# Designing an antibody Fv against a YopX domain protein

The target is a YopX domain-containing protein from Schleiferilactobacillus harbinensis, possibly just one domain of it. Its binding site spans strands, adjoining loops and a short helical stretch.

Target sequence: MIREGQFYQAWDQITGFDIYRDEPREEIIFDAGDVFQVYDHSLLYDEESDSIVDLVFVVTPTRTRFQIYTENVIAKAKRISMGTYEMALNRYPTIPEGPFD

Starting Fv: VH: EVQLVESGGGVVQPGRSLRLSCAASGFTFSEFFGHWVRQAPGKGPEWVAVISMLNYATHSADSVKGRFTISRDNSFNTLYLQMNSLGPEDTAVYYCARTGNGDDPPKTKIPLAFWGQGTLVTVSS VL: QSVLTQPPSVSGAPGQRVTISCTGSSSNSLSKRKVHWYQQLPGRAPKLLIFDNNKRPSGVPDRFSGSKSGTSASLAITGLQTEDEAYYYCQSNANRRSFIVFGGGTKVTVL

Predicted starting complex, target first:
């Protein structure tokens, strides 16, 4: 079961989106090798599709938050360890934590 | 033919637990969201809980949150409702239900196209 | 307390037309939401009658029709028959987490 705190790596291209932004809905592409951390797994009613949607809520290494259809995490990503996730962070630019850094 | 058959209802004392089952036939349950809906005597239906097709994400109505747990066993084509800490307000006919068949209405929409016959749960002292 | 308001009863003679209203609250306005209707015969489970405001599932007679105008939805039954004596419920979502809410129901009596 996909749960808060778990780390994943895409092995194929995955489209993520921001369900809280309406028209046009912002999208992101996770390429193969990209990593993300799960912070929620929920069912929501989505007004745009008029449907119940099954979503994995993720945070990227650049500290942005998106949602991915659960079926795409299952089909196109694999669970990884925290150590593997931390090693993968070296592939991303170092992001300052804001003006107090 | 699509069929949903609930079982496990009965008379129980307040504070006790009960587990309901819903046996599905004529379709592959793992391809649909599963729902429980209840109806107290003389009242309209009240949606209780839903479970997803994959990875079994769940959501429950506030009136039962923390007390009721929806689950499924796709190997046996079965939906479950575990009901804990039952009170008189939980007395109802409990239905399992599922969404449409993809075209009429689509299976991801919220209308419940198929319902079982229901099983009565009575909580009384 | 139901989030969706329906009249408790309506009646009509065989062959007549009856309508059943469904209105939302200030916190559950129907203006942006799809409305669905269910028929419940005595002693039976509810049956989906109308979905997405005005669409009929296969097998539902065309004497049943739905509409929505502004914040109010309506179910119409034309050519009323004795078998139409039942309770009718509207359904919608309330918000992203309250997926499914039902009206309190309307009893249709055939005179």

Structures and outcomes here are all computed, and none has been checked by experiment. Numbering runs sequentially along each chain rather than following an antibody scheme. Binder residues are marked VH or VL; unmarked residues belong to the target.

At the start, CDR-H2 lies against His41, Leu43 and the target's N-terminus, CDR-H3 runs along Ser49 to Ile52, and CDR-L3 covers Leu43 to Tyr45. Each candidate is made from the best design so far, the incumbent, and compared with it.

## Candidate 1

With a budget only for improved binders, does VH S52P with VH T108I qualify?

Prediction: It doesn't; computed binding drops sharply. In CDR-H2, VH Pro52 still touches Leu43 but lacks serine's hydrogen bond to Asp54. In CDR-H3, VH Ile108 keeps the backbone pairing with Ile52 but loses threonine's hydrogen bond to Ser51. Losing the hydroxyls or constraining the loop with proline could be responsible.

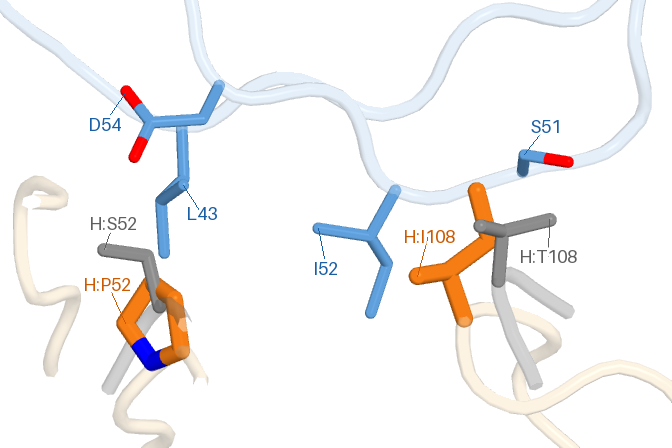
VH S52P and T108I near Leu43, Ser51, Ile52 and Asp54, with old side chains gray, new ones orange and target residues blue. Throughout, dashed lines are the polar contacts of just the one model drawn; some don't hold up in repeat predictions, and the text doesn't count them.

## Candidate 2

Does VH N55W leave binding increased, decreased or unchanged?

Prediction: Essentially unchanged in the model. VH Asn55, in CDR-H2, touches Met1, Ile2, His41 and Ile74 and hydrogen-bonds to the Ile2 backbone. Tryptophan lies instead against helical Thr70, Glu71 and Ile74, apparently an even trade.

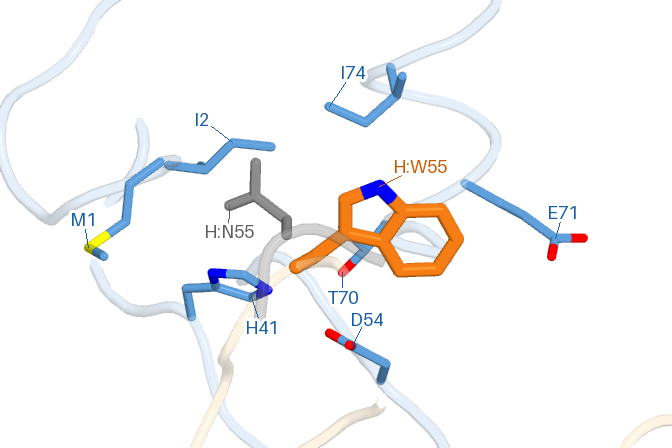
VH N55W among Met1, Ile2, His41, Thr70, Glu71 and Ile74.

## Candidate 3

What happens to affinity when VH N55E and VL N95G are introduced?

Prediction: Modelled affinity rises, and this becomes the incumbent. VH Glu55 accepts backbone hydrogen bonds from both Met1 and Ile2 while reaching Thr70 and Ile74. A carboxylate plausibly suits an exposed N-terminus. VL position 95, in CDR-L3, only grazes Tyr45 before and after, though its contribution cannot be separated.

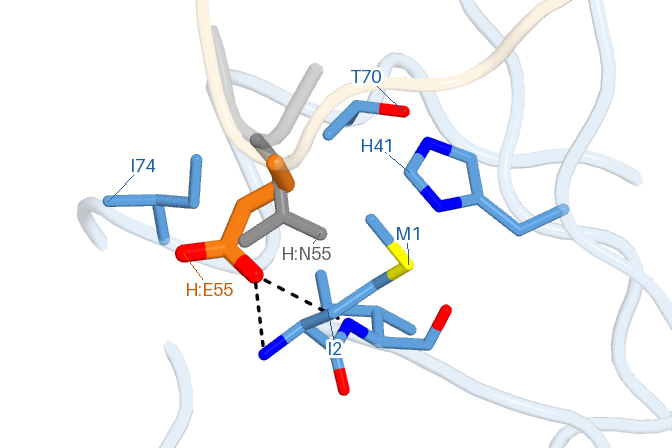
VH N55E beside Met1, Ile2, His41, Thr70 and Ile74.

## Candidate 4

How does VL F99I compare with the incumbent in affinity?

Prediction: The two are expected to match closely. This CDR-L3 isoleucine retains phenylalanine's hydrophobic contacts with Leu44, Tyr45 and Ile52 but misses Leu43. VH Glu55 loses its N-terminal hydrogen bonds, perhaps offset by new ones from VH Lys109 to Asp50 and VL Asn93 to Glu47.

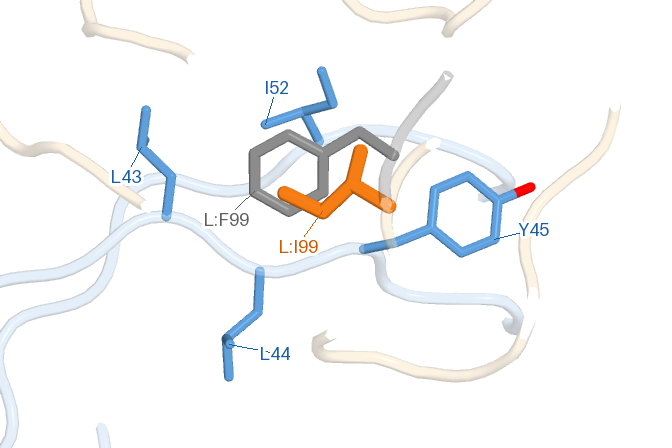
VL F99I against Leu43, Leu44, Tyr45 and Ile52.

## Candidate 5

What is the net effect of VH E55W, T58W and I110F with VL R96V?

Prediction: A large computed loss, with no reliable placement of the binder. The replacements alter VH Glu55 at the N-terminus, VH Thr58 near Leu43, VH Ile110 on Tyr45 and Ile52, and VL Arg96, which bonds to the Ile19 and Tyr45 backbones. Three added aromatics may crowd the interface, but no contacts are available to test that.

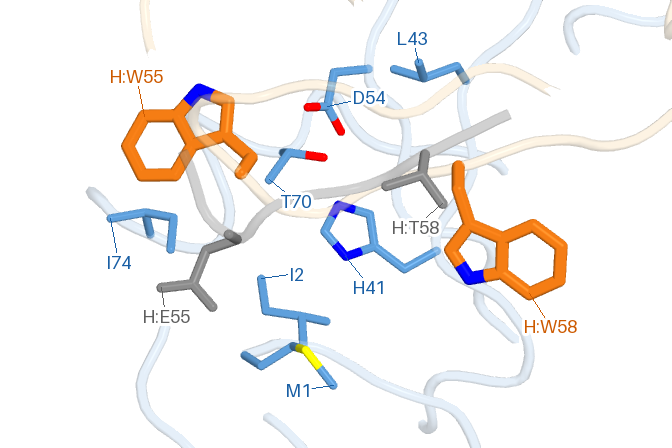
VH E55W and T58W with Met1, Ile2, His41, Leu43 and Asp54.

## Candidate 6

How would you describe the impact of VH F33I, S52G and T108K with VL R97L?

Prediction: Negative, most likely. All four positions loosen their hold. In CDR-H1, VH Ile33 only brushes Ile52, where phenylalanine rested. VH Gly52 cannot make serine's bond to Asp54, VH Lys108 loses the backbone bond to Ser51, and VL Leu97 leaves Leu44. The cost may well be cumulative.

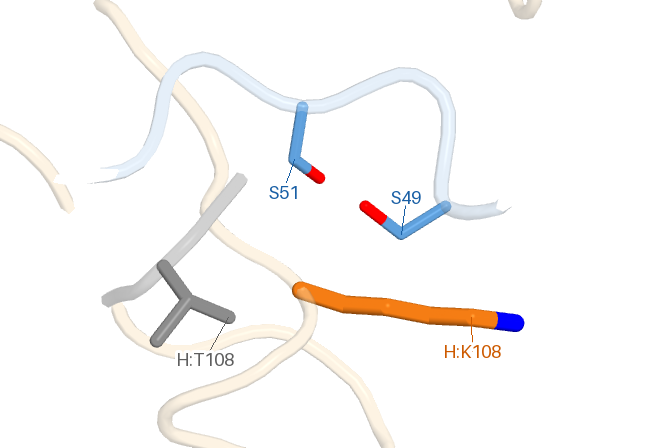
VH T108K near Ser49 and Ser51, with the old binder overlaid on the new pose.

## Candidate 7

If only improved binders are worth making, does VH A57V qualify?

Prediction: It qualifies; computed binding goes up, and the replacement is carried forward. This CDR-H2 valine meets the same strand residues as alanine, His41, Ser42 and Leu43, and its extra methyl groups probably fill the space better. The gain comes although VH Lys109 loses its salt bridge to Asp50.

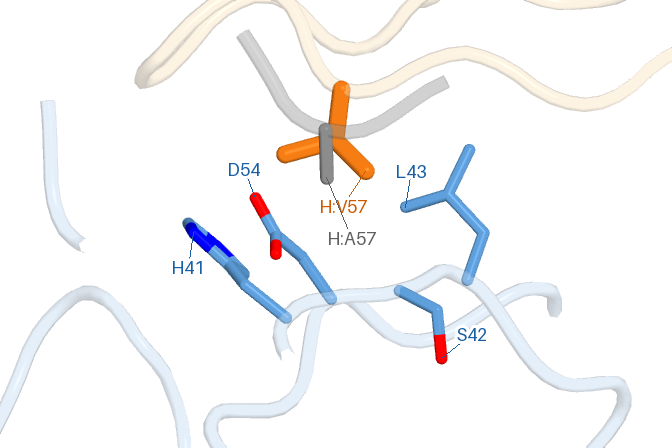
VH A57V over His41, Ser42, Leu43 and Asp54.

## Candidate 8

Is the effect of VL R96S with R97G best classed as increased, decreased or unchanged binding?

Prediction: Roughly unchanged, as modelled. VL Arg96 had bonded to the Ile19 and Tyr45 backbones and formed a salt bridge with Asp22, while VL Arg97 lay on Leu44. Neither smaller residue keeps a stable contact. New interactions, VL Arg33 with Glu47 and VL His36 with Asp50, may compensate.

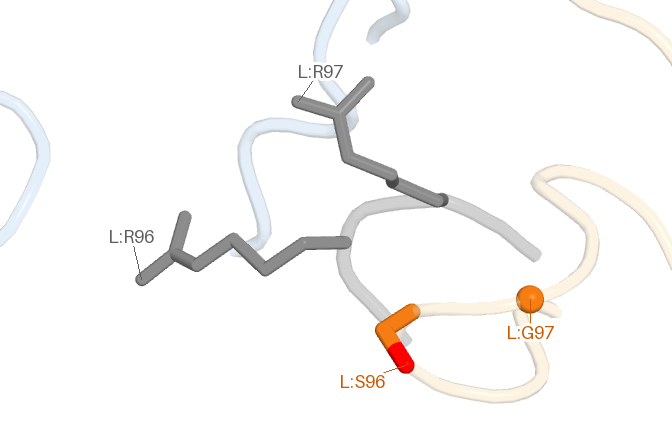
VL R96S and R97G, with the old binder overlaid on the new pose and no target residue near enough to draw.

## Candidate 9

What happens to affinity with VH V50I, E55Y and I110L plus VL G95D?

Prediction: Modelled affinity falls. VH Ile50, in CDR-H2, gains packing on Leu43 and Ile52, but VH Tyr55 abandons the N-terminus for the helix, and VH Leu110 loses Ser51. VL Asp95 still only skims Tyr45. A similar shift to the helix was harmless in candidate 2, so it need not explain this loss.

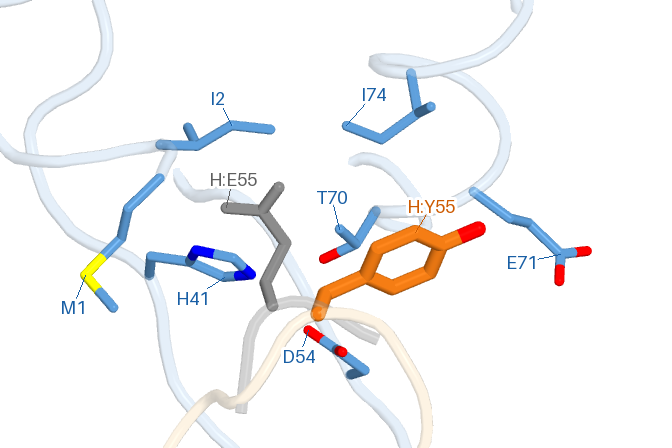
VH E55Y among Met1, Ile2, His41, Thr70, Glu71 and Ile74.

## Candidate 10

How does VL N93D with F99L measure up to the incumbent?

Prediction: It is expected to fall short. In CDR-L3, VL Asp93 loses asparagine's hydrogen bond to Tyr45 and brings negative charge close to Glu47. VL Leu99 keeps Leu44 and Tyr45 but leaves Leu43 and Ile52. Repulsion and thinner hydrophobic packing are both plausible causes.

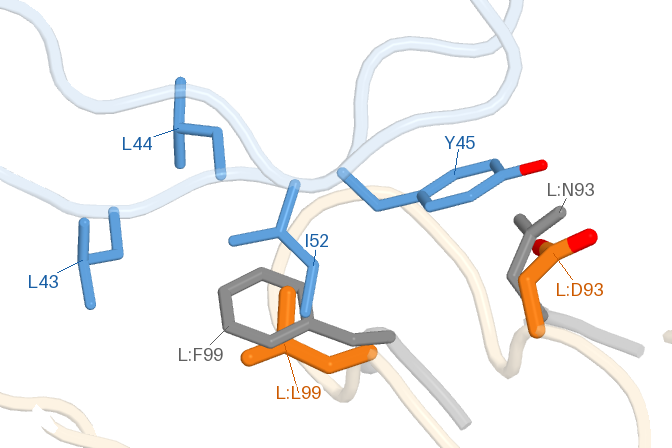
VL F99L and N93D beside Leu43, Leu44, Tyr45 and Ile52.

## Candidate 11

What is the net effect on binding of VH E55Q with I110T?

Prediction: No appreciable net effect is computed. VH Gln55 preserves the Ile2 backbone bond and contacts with Met1, His41 and Ile74, suggesting that charge is dispensable here. In CDR-H3, VH Thr110, branched like isoleucine, still rests on Tyr45 and Ile52.

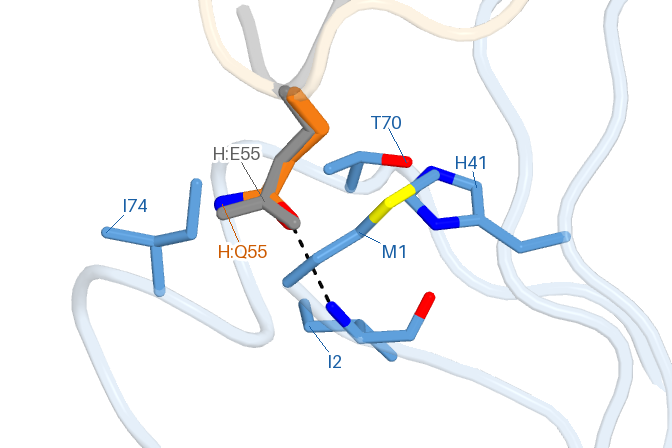
VH E55Q beside Met1, Ile2, His41, Thr70 and Ile74.

## Candidate 12

What impact do VH I110V and P111Y with VL P57A and R97G have?

Prediction: Negligible, most likely. VH Val110 keeps isoleucine's contacts with Tyr45, Ser51 and Ile52. VH position 111 and VL position 57, in CDR-L2, have no lasting target contact before or after. VL Gly97 gives up Leu44, a contact that again appears expendable.

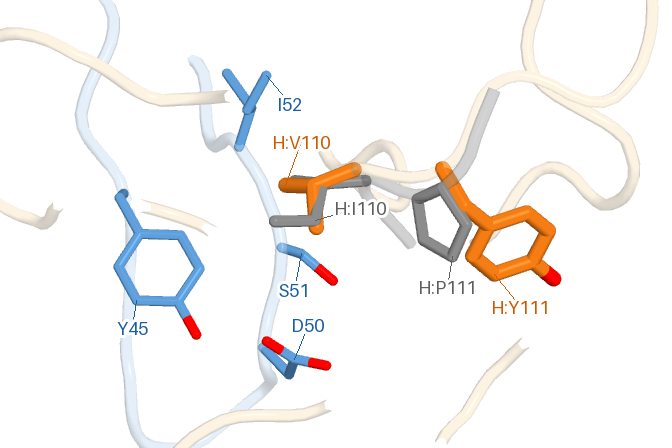
VH I110V and P111Y near Tyr45, Asp50, Ser51 and Ile52.

## Candidate 13

Does VH E55T earn a place in a budget reserved for improvements?

Prediction: It doesn't; computed binding goes down. Threonine keeps His41 and finds a hydrogen bond to Asp54, but loses Met1, Ile2, Thr70 and Ile74. It seems too short to reach either the N-terminus or the helix.

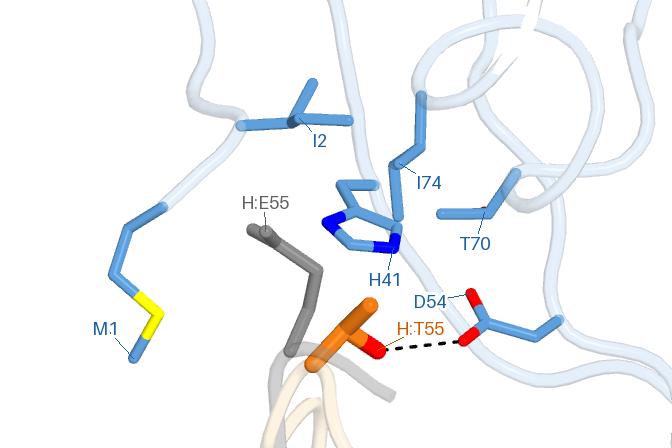
VH E55T with Met1, Ile2, His41, Asp54, Thr70 and Ile74.

## Candidate 14

Is binding increased, decreased or unchanged by VH K107L?

Prediction: About unchanged in the model. Neither lysine nor leucine settles against the target at this CDR-H3 position, which probably explains the indifference. Nearby, VH Lys109 loses its hydrogen bond to the Ser49 backbone without evident cost.

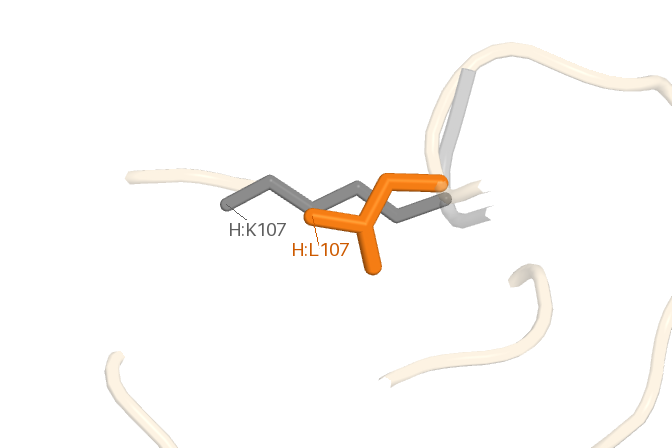
VH K107L, with no target residue close enough to show.

## Candidate 15

What happens to affinity when VH F33Y, K107L and T108I join VL N93G?

Prediction: Modelled affinity rises, giving a new incumbent. VH Tyr33 keeps phenylalanine's contacts with Leu43 and Ile52. VH Leu107 now lies against Ser49 and Ser51, while VH Ile108 trades a backbone bond to Ser51 for packing and backbone pairing with Ile52. VH Pro106 reaches Tyr69 and Glu71, and VL Gly93 gives up the hydrogen bond to Tyr45.

A better-seated CDR-H3 may be the reason, though no single replacement can take credit. Since VH T108I is tolerated here, VH S52P becomes the likelier cause of candidate 1's loss.

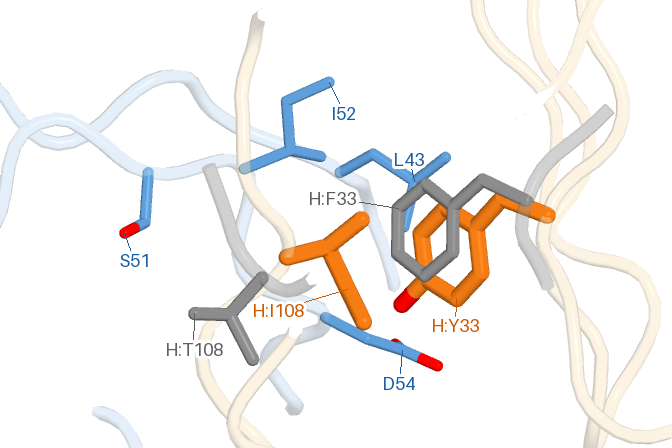
VH F33Y and T108I around Leu43, Ser51, Ile52 and Asp54.

## Candidate 16

How does VH E55M and P106S with VL G93M and R96V compare with the incumbent?

Prediction: It is expected to fall far short. VH Met55 touches Thr70 and Ile74 but loses the N-terminus and His41. VH Ser106 lets go of Tyr69 and Glu71, and neighbouring VH Leu107 leaves Ser49 and Ser51. VL Met93 meets Tyr45, while VL Val96 keeps its backbone pairing with Tyr45 but loses the bond to Ile19. The combined VH losses are a plausible explanation.

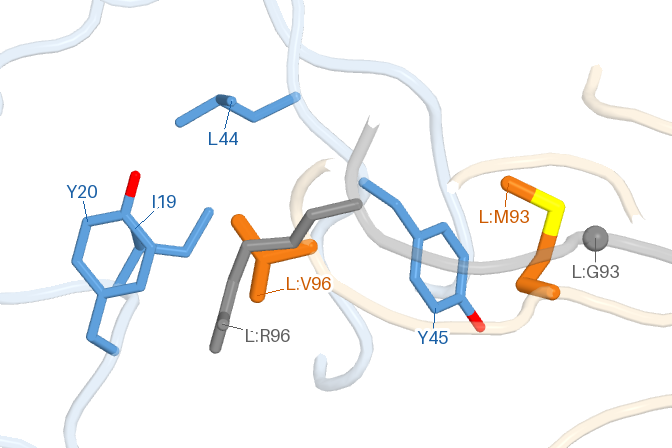
VL R96V and G93M near Ile19, Tyr20, Leu44 and Tyr45.

## Candidate 17

What is the net effect of VH V57T and P106L with VL R96S and F99L?

Prediction: A net loss in computed binding. VH Thr57 adds hydrogen bonds to His41 and Asp54, and VH Leu106 and VL Leu99 retain their predecessors' partners. VL Ser96, however, loses Ile19, Tyr20, Leu44 and Tyr45. Candidate 8 tolerated that serine, so the contacts leave the cause uncertain.

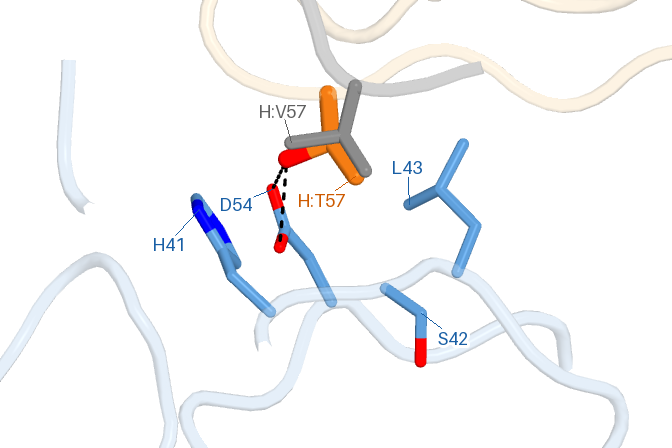
VH V57T beside His41, Ser42, Leu43 and Asp54.

## Candidate 18

How would you describe the impact of VL F99Y on binding?

Prediction: Negative, most likely. Tyrosine keeps phenylalanine's packing on Leu43, Leu44 and Ile52 and adds a hydrogen bond to the Leu43 backbone. The contacts alone do not explain the loss; burying a hydroxyl in this hydrophobic patch may cost more than the bond repays.

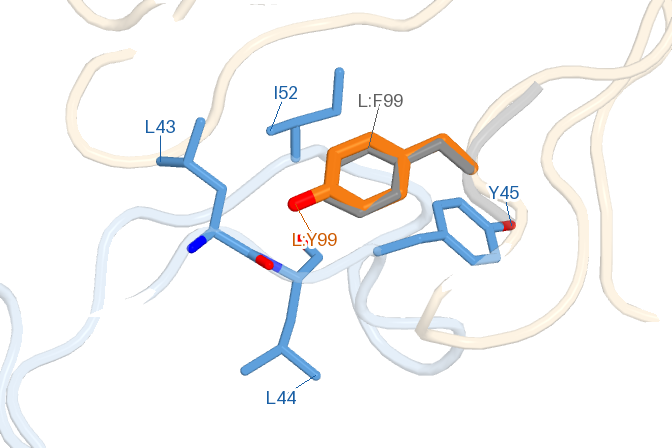
VL F99Y against Leu43, Leu44, Tyr45 and Ile52.

## What the target wants from a binder

Candidate 15 is the best design overall, with a confidently modelled interface and far better predicted binding than the start. It carries VH F33Y, N55E, A57V, K107L and T108I, and VL N93G and N95G.

Final Fv: VH: EVQLVESGGGVVQPGRSLRLSCAASGFTFSEFYGHWVRQAPGKGPEWVAVISMLEYVTHSADSVKGRFTISRDNSFNTLYLQMNSLGPEDTAVYYCARTGNGDDPPLIKIPLAFWGQGTLVTVSS VL: QSVLTQPPSVSGAPGQRVTISCTGSSSNSLSKRKVHWYQQLPGRAPKLLIFDNNKRPSGVPDRFSGSKSGTSASLAITGLQTEDEAYYYCQSGAGRRSFIVFGGGTKVTVL

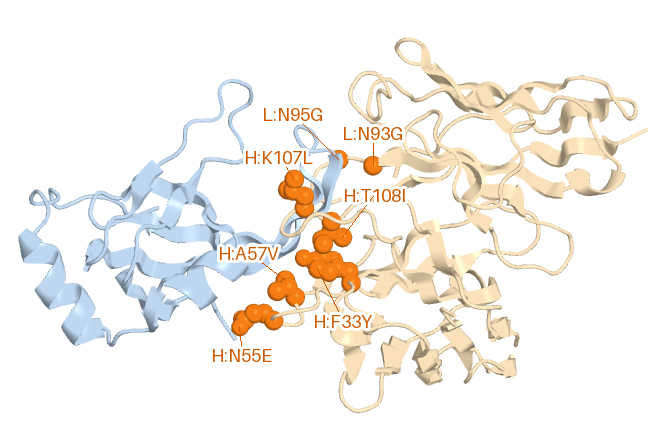
The final complex, with the target pale blue, the binder pale orange and side chains changed from the start as orange spheres.

The predictions favor hydrophobic cover over Leu43, Leu44, Tyr45 and Ile52. That means an aromatic at VH 33, phenylalanine or isoleucine at VL 99, and a branched residue at VH 110, where isoleucine, valine and threonine all serve. Valine at VH 57, over His41 to Leu43, is the one gain traced to a single replacement.

At VH 55, they favor glutamate or glutamine, long and polar enough to bond to the Ile2 backbone while touching Ile74. In CDR-H3, the favored arrangement has VH Pro106 on the helix, VH Leu107 on Ser49 and Ser51, and VH Ile108 paired with Ile52. VH Ser52 is worth retaining, whereas the arginines at VL 96 and 97 appear replaceable in some settings.

The predictions argue most directly against threonine at VH 55 and tyrosine at VL 99. With less certainty, because they come in combinations, they also disfavor proline or glycine at VH 52, negative charge near Glu47 and several new aromatics at once. An added hydrogen bond does not by itself mean better predicted binding here.